The target is a DUF1573 domain-containing protein from Chryseobacterium sp.

Target sequence: MEAPAAATQEEMVKEAQSNPLTTLALSESNFEFGKVKKGEHVQHVYEVTNTGKNPLIISQVKPGCGCTVPDYTHEPILPGQKGSITLKFDSSNFDGLVNKQAEVYANVEKAPIVITFSADVQPK

Starting nanobody, numbered sequentially along the chain: QVQLVETGGGLVQPGGSLRLSCAASGFTFSNHNFGWARQVPGKGLEWVSYIISSGTAAYQDSVKGRFTISRDNAKSTVYLQMNSLKPEDTAVYYCATYGSSDYDDDDDASWGQGTQVTVSS

The two are predicted to dock like this:
Amino acid sequence: MEAPAAATQEEMVKEAQSNPLTTLALSESNFEFGKVKKGEHVQHVYEVTNTGKNPLIISQVKPGCGCTVPDYTHEPILPGQKGSITLKFDSSNFDGLVNKQAEVYANVEKAPIVITFSADVQPK
Amino acid sequence: QVQLVETGGGLVQPGGSLRLSCAASGFTFSNHNFGWARQVPGKGLEWVSYIISSGTAAYQDSVKGRFTISRDNAKSTVYLQMNSLKPEDTAVYYCATYGSSDYDDDDDASWGQGTQVTVSS
Repeated sequence: MEAPAAATQEEMVKEAQSNPLTTLALSESNFEFGKVKKGEHVQHVYEVTNTGKNPLIISQVKPGCGCTVPDYTHEPILPGQKGSITLKFDSSNFDGLVNKQAEVYANVEKAPIVITFSADVQPK
Repeated sequence: QVQLVETGGGLVQPGGSLRLSCAASGFTFSNHNFGWARQVPGKGLEWVSYIISSGTAAYQDSVKGRFTISRDNAKSTVYLQMNSLKPEDTAVYYCATYGSSDYDDDDDASWGQGTQVTVSS
């Protein structure tokens, strides 16, 4: 067993853009959870629409920290169809105002696309 | 050299079935994504179905539940099973793959020459 080197951002963009390019629209690029009690697990779903002419493929979603667990539509998203990206945040190790992000790698010209959320983590 | 050869088109009555095949050669089949696009007379080219290397697939809404795309890596072949065919499915169907042996030249899909499907009442 060997530990492979982590892919660079440049490599991840190149892989994502190896499919014919398309365009996408997000329902939102930032979401505010507001007040969250410390220890709560909260999540938000960002809706993605393929606005272009080729299949949209989300190759990965890379969170900025281990506090965030991503999921996303793994099937190709054909023109006019919708998919989703879910970010789940674990507030256990935070206090007060937090801002977090994830990078979305897909076959679009301006990959990666950054989505964000904020929360105000309150004492239990 | 990348080659894609479609077969299986033909004339069929509404409600009938056809199975299209796309034989691929000249590249590593298992790491490529494949799709079926169709050209309806008087309209542009549209994607009907797309399957990625992991085997997950997507379908245009008008064919969902009627068409099934599949891949057989051992035979280097992609299939489109078309059931419950309708006159509006009449088109030339093209198999396409996207992948590159060279980063500088990888923005184009490779296409077959197409196979005619005619659904006639």

All structures and binding outcomes here come from computational prediction rather than measurement.

Q: What does Y50G, in the binder's CDR2, do to the starting design?

A: It is predicted to bind worse. Tyr50 lies against the target's Pro55 and Pro76, and with glycine there the complex cannot be modelled reliably. Aromatic rings pair well with proline rings, so deleting this one probably removes an important support. The starting design remains the current lead.

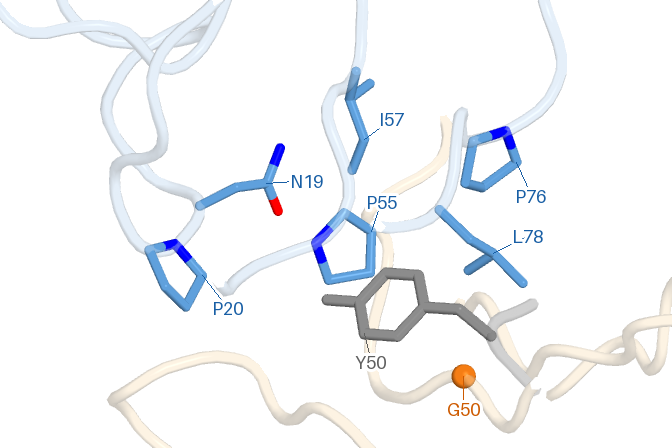
Y50G near target Asn19, Pro55 and Pro76, with the old side chain gray, the new one orange and the target's residues blue. These views use one predicted model apiece and draw its polar contacts as dashes; the description keeps to bonds found in a majority of the models.

Q: How does D107G in CDR3 fare?

A: It scores level with the current lead and is not kept. Asp107 has no consistent contact with the target, and Gly107 only grazes the target's Ser18, Asn19 and Pro20. The acidic side chain seems to contribute little.

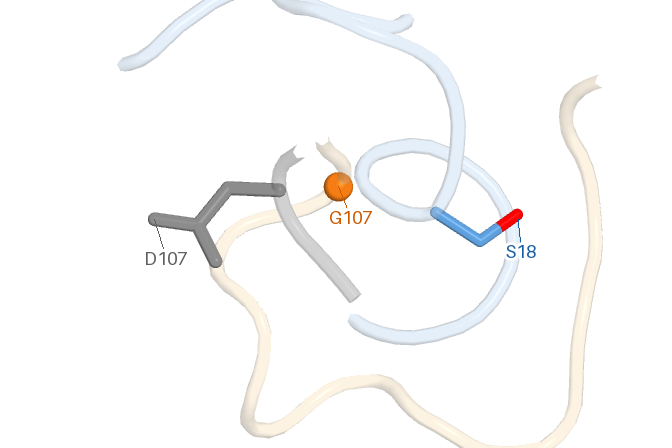
D107G with target Ser18.

Q: What happens when I52Y in CDR2 is paired with Y98F in CDR3?

A: The pair underperforms in silico and is dropped. In the current lead, Ile52 rests against the target's Ile57 and Pro76, while Tyr98 covers target residues Ser18 to Pro20. The variant has no dependable binding position. Added bulk at 52 or the missing hydroxyl at 98 could be responsible, and this trial cannot separate them.

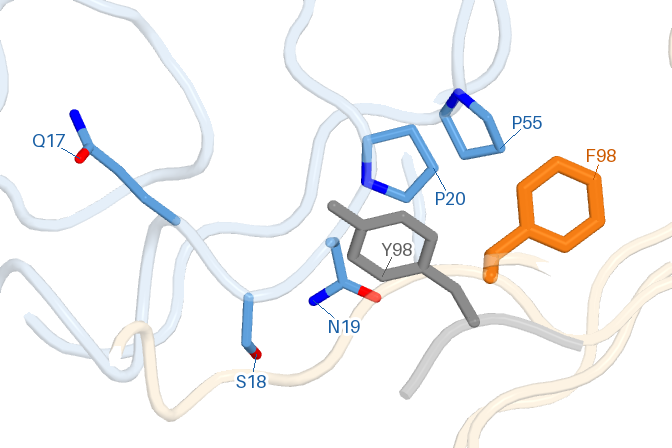
Y98F near target Ser18, Asn19 and Pro20, with the variant laid onto the earlier design's pose.

Q: What comes of Y50L together with Y103F in CDR3?

A: Together they are predicted to be harmful, so neither is kept. The binder's placement becomes uncertain. Tyr103 has no regular target contact to lose, whereas Tyr50 meets the target's Pro55 and Pro76. That casts suspicion on Leu50, which is hydrophobic but lacks a flat face, although the edits are not tested apart.

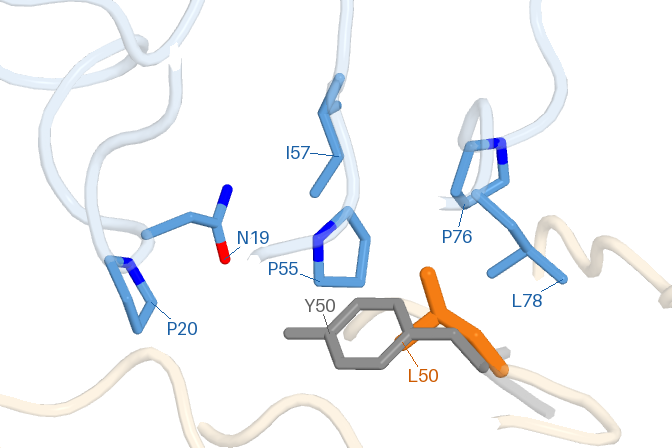
Y50L near target Pro55, Pro76 and Leu78.

Q: How does D106F in CDR3 compare with the current lead?

A: The edit is predicted to be harmless, but brings no gain and is set aside. Asp106 makes no lasting contact, and Phe106 merely brushes the target's Lys53 and Asn54. A large hydrophobic group probably offers little unless it has a surface to settle against.

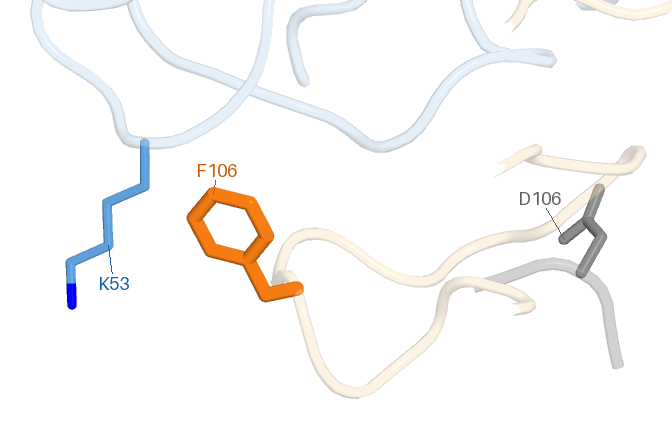
D106F with target Lys53, the old binder laid onto the new pose.

Q: What is the effect of T56L in CDR2?

A: This variant scores above the starting design and becomes the current lead. Thr56 only skims the target's His74, Glu75 and Pro76, while Leu56 sits firmly against His74 and Glu75. The longer side chain appears to close a gap, since even polar residues offer ring faces and methylene groups to lean on.

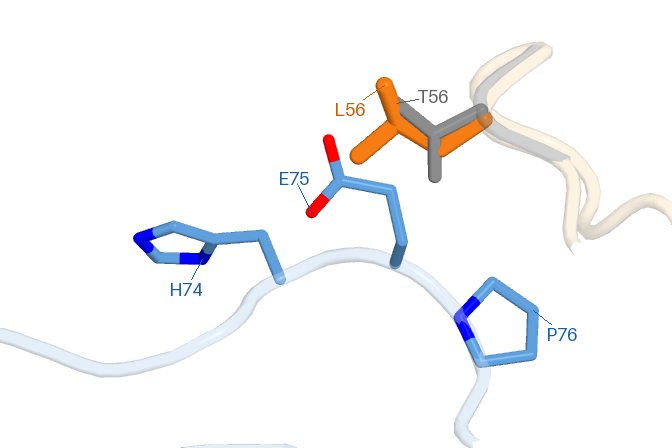
T56L beside target His74, Glu75 and Pro76.

Q: With Leu56 in place, what do Y50I and the CDR3 edit D104W do?

A: The variant is predicted to bind worse and is not carried forward. Ile50 keeps the tyrosine's contacts with the target's Pro55 and Pro76 and adds Leu78. Trp104 reaches the target's Pro20, where Asp104 had no stable contact, and the binder's Tyr98 now meets target Pro55. These gains do not explain the decline. Isoleucine may fit the prolines less well than a ring does, but the tryptophan could also be the cause.

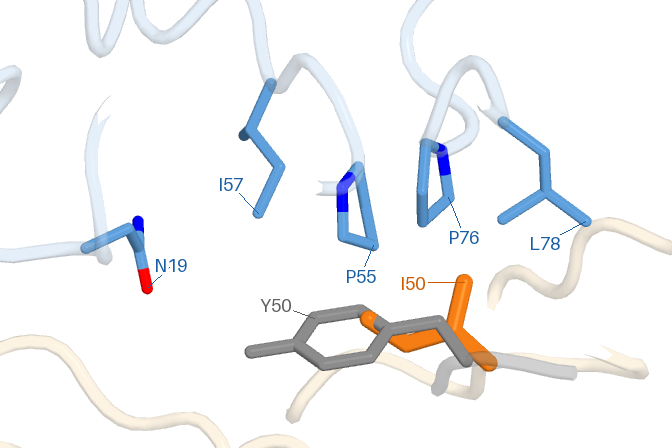
Y50I among target Pro55, Pro76 and Leu78.

Q: How does the design respond to N33F in CDR1?

A: It scores below the current lead, and Asn33 stays. The asparagine forms a hydrogen bond with the target's Asn19, while the phenylalanine variant yields no trustworthy arrangement of the complex. Phenylalanine cannot replace that bond and needs more room, and either could account for the result.

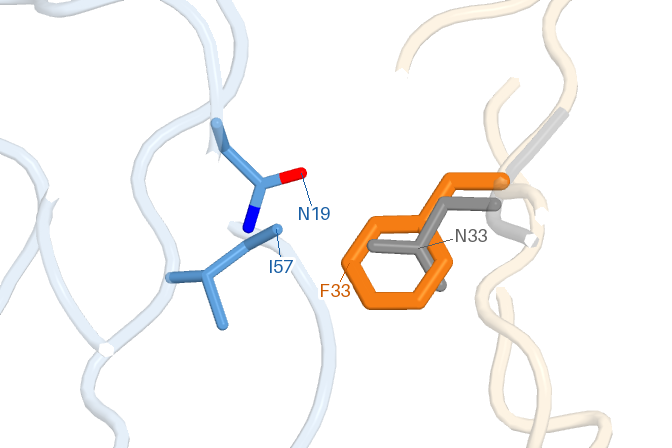
N33F near target Asn19 and Ile57.

Q: What does D107G do in the design that carries Leu56?

A: Predicted binding is essentially unchanged, and the edit is again left out. Neither Asp107 nor Gly107 holds a contact with the target here. Agreement across both backgrounds suggests that this side chain matters little to the interface.

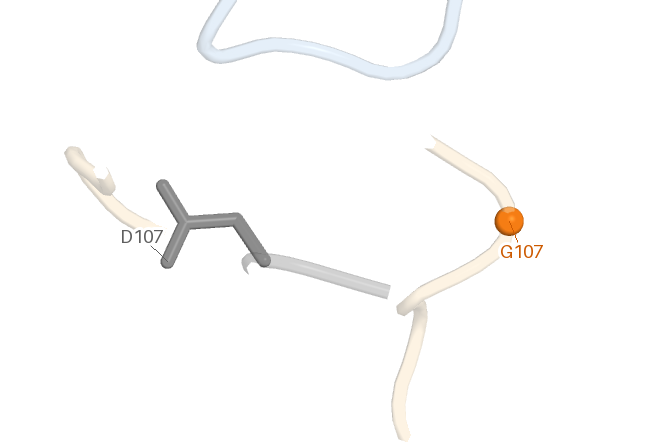
D107G with the old binder laid onto the new pose and no target residue close enough to be drawn.

Q: What follows from Y98N and D108E, both in CDR3?

A: The pair outperforms the current lead in silico by a wide margin, and both edits are kept. Tyr98 spreads across the target's Ser18, Asn19 and Pro20, whereas the smaller Asn98 nestles against Asn19 and hydrogen bonds to it. Glu108 lightly touches the target's Pro20, where Asp108 had no persistent contact. A compact amide, able to donate and accept hydrogen bonds, plausibly suits this polar loop. Neither edit is tested alone, however, so the gain belongs to the pair.

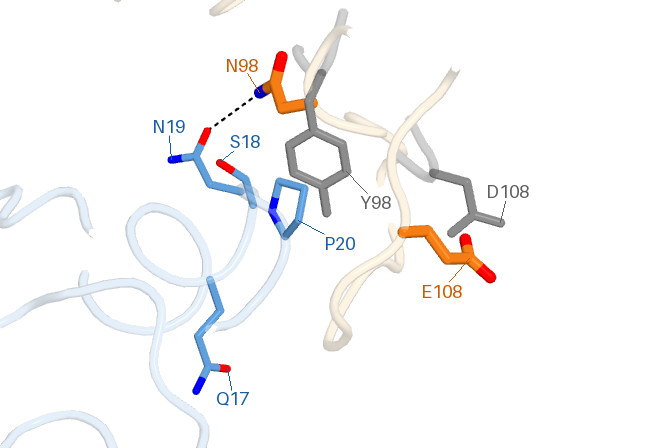
Y98N and D108E near target Ser18, Asn19 and Pro20.

Q: What does Y50W do to this current lead?

A: It is predicted to bind far worse and is discarded. Tyr50 fits against the target's Pro55 and Pro76, but with tryptophan no convincing complex emerges. Being aromatic is apparently not enough, as the larger double ring may not fit the space beside the prolines.

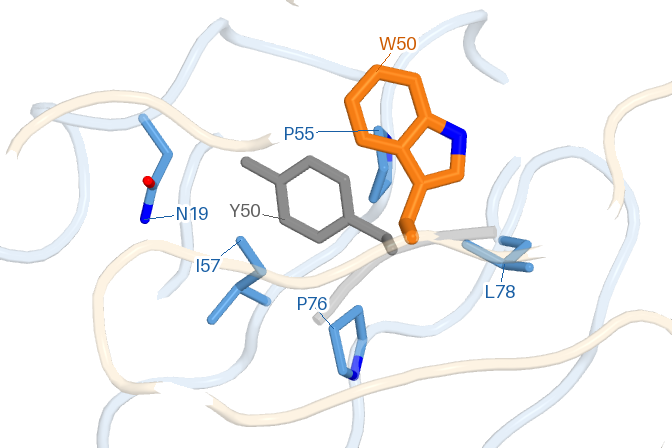
Y50W near target Pro55, Ile57 and Pro76.

Q: How does A109Y in CDR3 turn out?

A: The edit is predicted to be very helpful, and the variant becomes the current lead. Ala109 hardly reaches the target's Pro20, while Tyr109 lies against both Pro20 and Asn54. The binder's Asn98 also trades its hydrogen bond to target Asn19 for one to the backbone of Ser18. The gain probably comes from the ring covering surface that a methyl group leaves open, bridging two target loops.

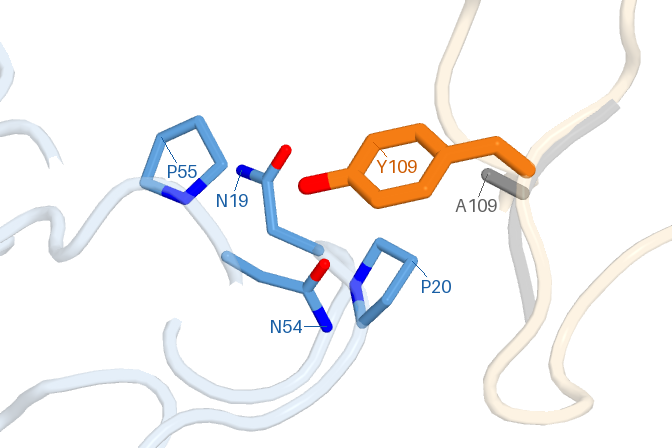
A109Y near target Pro20, Asn54 and Pro55.

Q: With Tyr109 carried forward, what does Y50F change?

A: It scores about the same as the current lead, which keeps its tyrosine. In this background Tyr50 hydrogen bonds to the target's Asn19 as well as contacting Pro55 and Pro76. Phe50 loses the bond but retains both prolines, and the binder's Tyr109 gains contact with target Pro55. Taken with the other edits at 50, this suggests that the six-membered ring matters more than the hydroxyl.

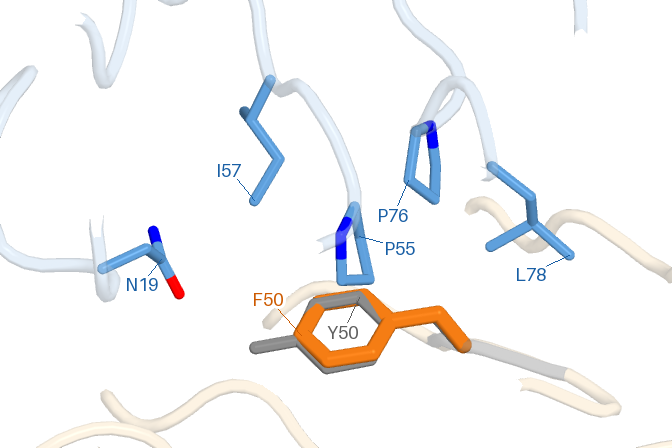
Y50F near target Asn19, Pro55 and Pro76.

Q: What is the result of Y59F in CDR2?

A: The edit is predicted to be neutral and is not adopted. Tyr59 hydrogen bonds to the target's Gln81 through the backbone, and Phe59 does likewise. The hydroxyl takes no part in that bond, which likely explains why removing it makes so little difference.

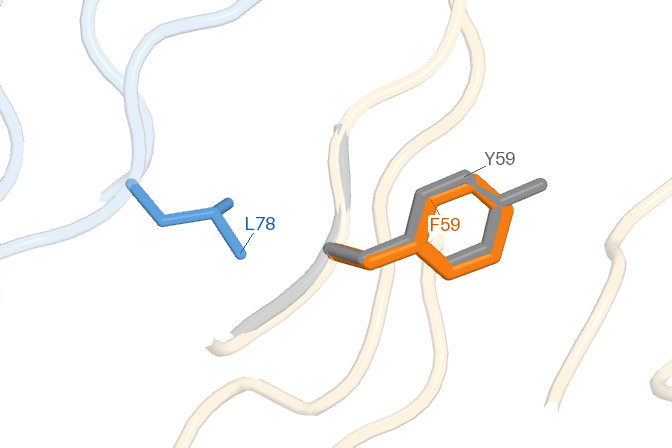
Y59F with target Leu78.

Q: What happens when I52Y is combined with S101F in CDR3?

A: The combination scores far below the current lead and is dropped. Ile52 contacts the target's Ile57 and Pro76, Ser101 has no settled contact, and the variant cannot be placed on the target with any certainty. Both trials containing I52Y do worse, which hints that tyrosine crowds this hydrophobic spot. Each includes another edit, though, so the cause stays unproven.

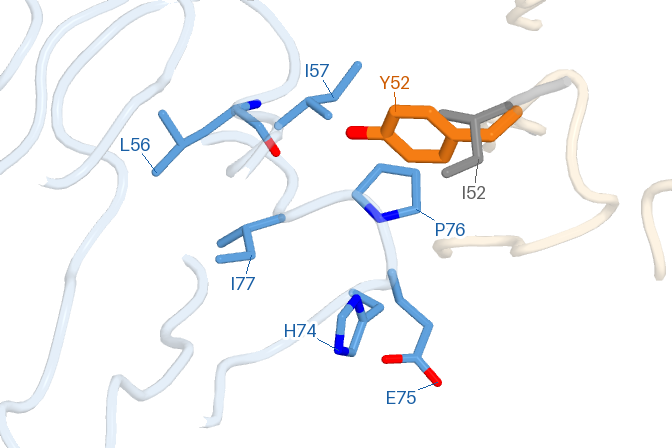
I52Y near target Ile57 and Pro76, with the variant laid onto the earlier design's pose.

Q: How does L56N in the binder's CDR2 fare?

A: It performs on a par with the current lead in silico, so Leu56 stays. Asn56 lies against the target's His74 and Glu75 just as leucine does. The two side chains are similar in shape but differ in polarity, which suggests that the earlier gain over threonine owes more to reach and shape than to hydrophobicity.

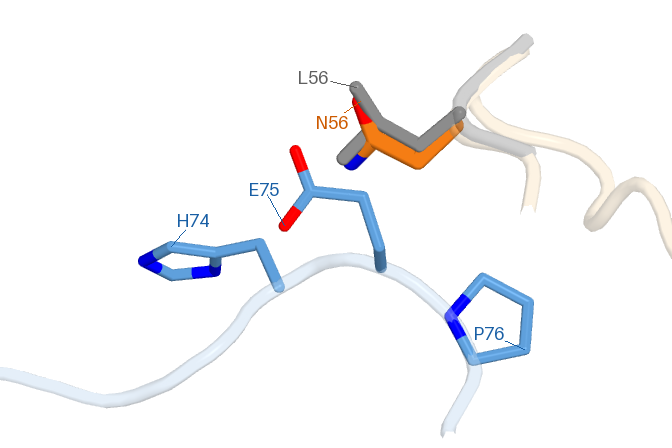
L56N beside target His74, Glu75 and Pro76.

The best design overall carries T56L, Y98N, D108E and A109Y. It is predicted to bind far better than the starting nanobody, and its interface is modelled with confidence.

Final sequence: QVQLVETGGGLVQPGGSLRLSCAASGFTFSNHNFGWARQVPGKGLEWVSYIISSGLAAYQDSVKGRFTISRDNAKSTVYLQMNSLKPEDTAVYYCATNGSSDYDDDDEYSWGQGTQVTVSS

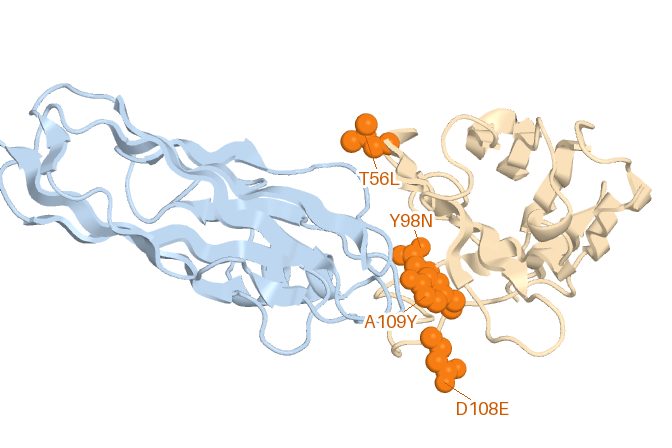
The whole final complex, with the target pale blue, the binder pale orange and the side chains that differ from the start as orange spheres.

The predictions favor a binder that fits closely against this target's proline-rich loops. Binder position 50 calls for tyrosine or phenylalanine against the target's Pro55 and Pro76, and Ile52 is best retained beside target Ile57 and Pro76. Leucine or asparagine at 56 reaches the target's His74 and Glu75, and tyrosine at 109 spans its Pro20 and Asn54.

Around the target's Ser18 and Asn19, the favored designs present small hydrogen-bonding side chains, namely Asn33 and Asn98, the latter tested only alongside Glu108. Binder position 59 accepts tyrosine or phenylalanine while keeping its backbone bond to target Gln81. Other modelled contacts go untested: the binder's Trp47 meets target Pro55, Pro79 and the backbone of Lys53, its Ala58 meets Pro76 and Leu78, and its Asp61 hydrogen bonds to Gln81.

The predictions argue against glycine or tryptophan at binder position 50 and phenylalanine at 33. Less firmly, because they appear only in paired edits, they disfavor leucine or isoleucine at 50 and tyrosine at 52. The edits tried at 106 and 107 offer no gain, and extra bulk appears to pay only where it has room to lie against the target.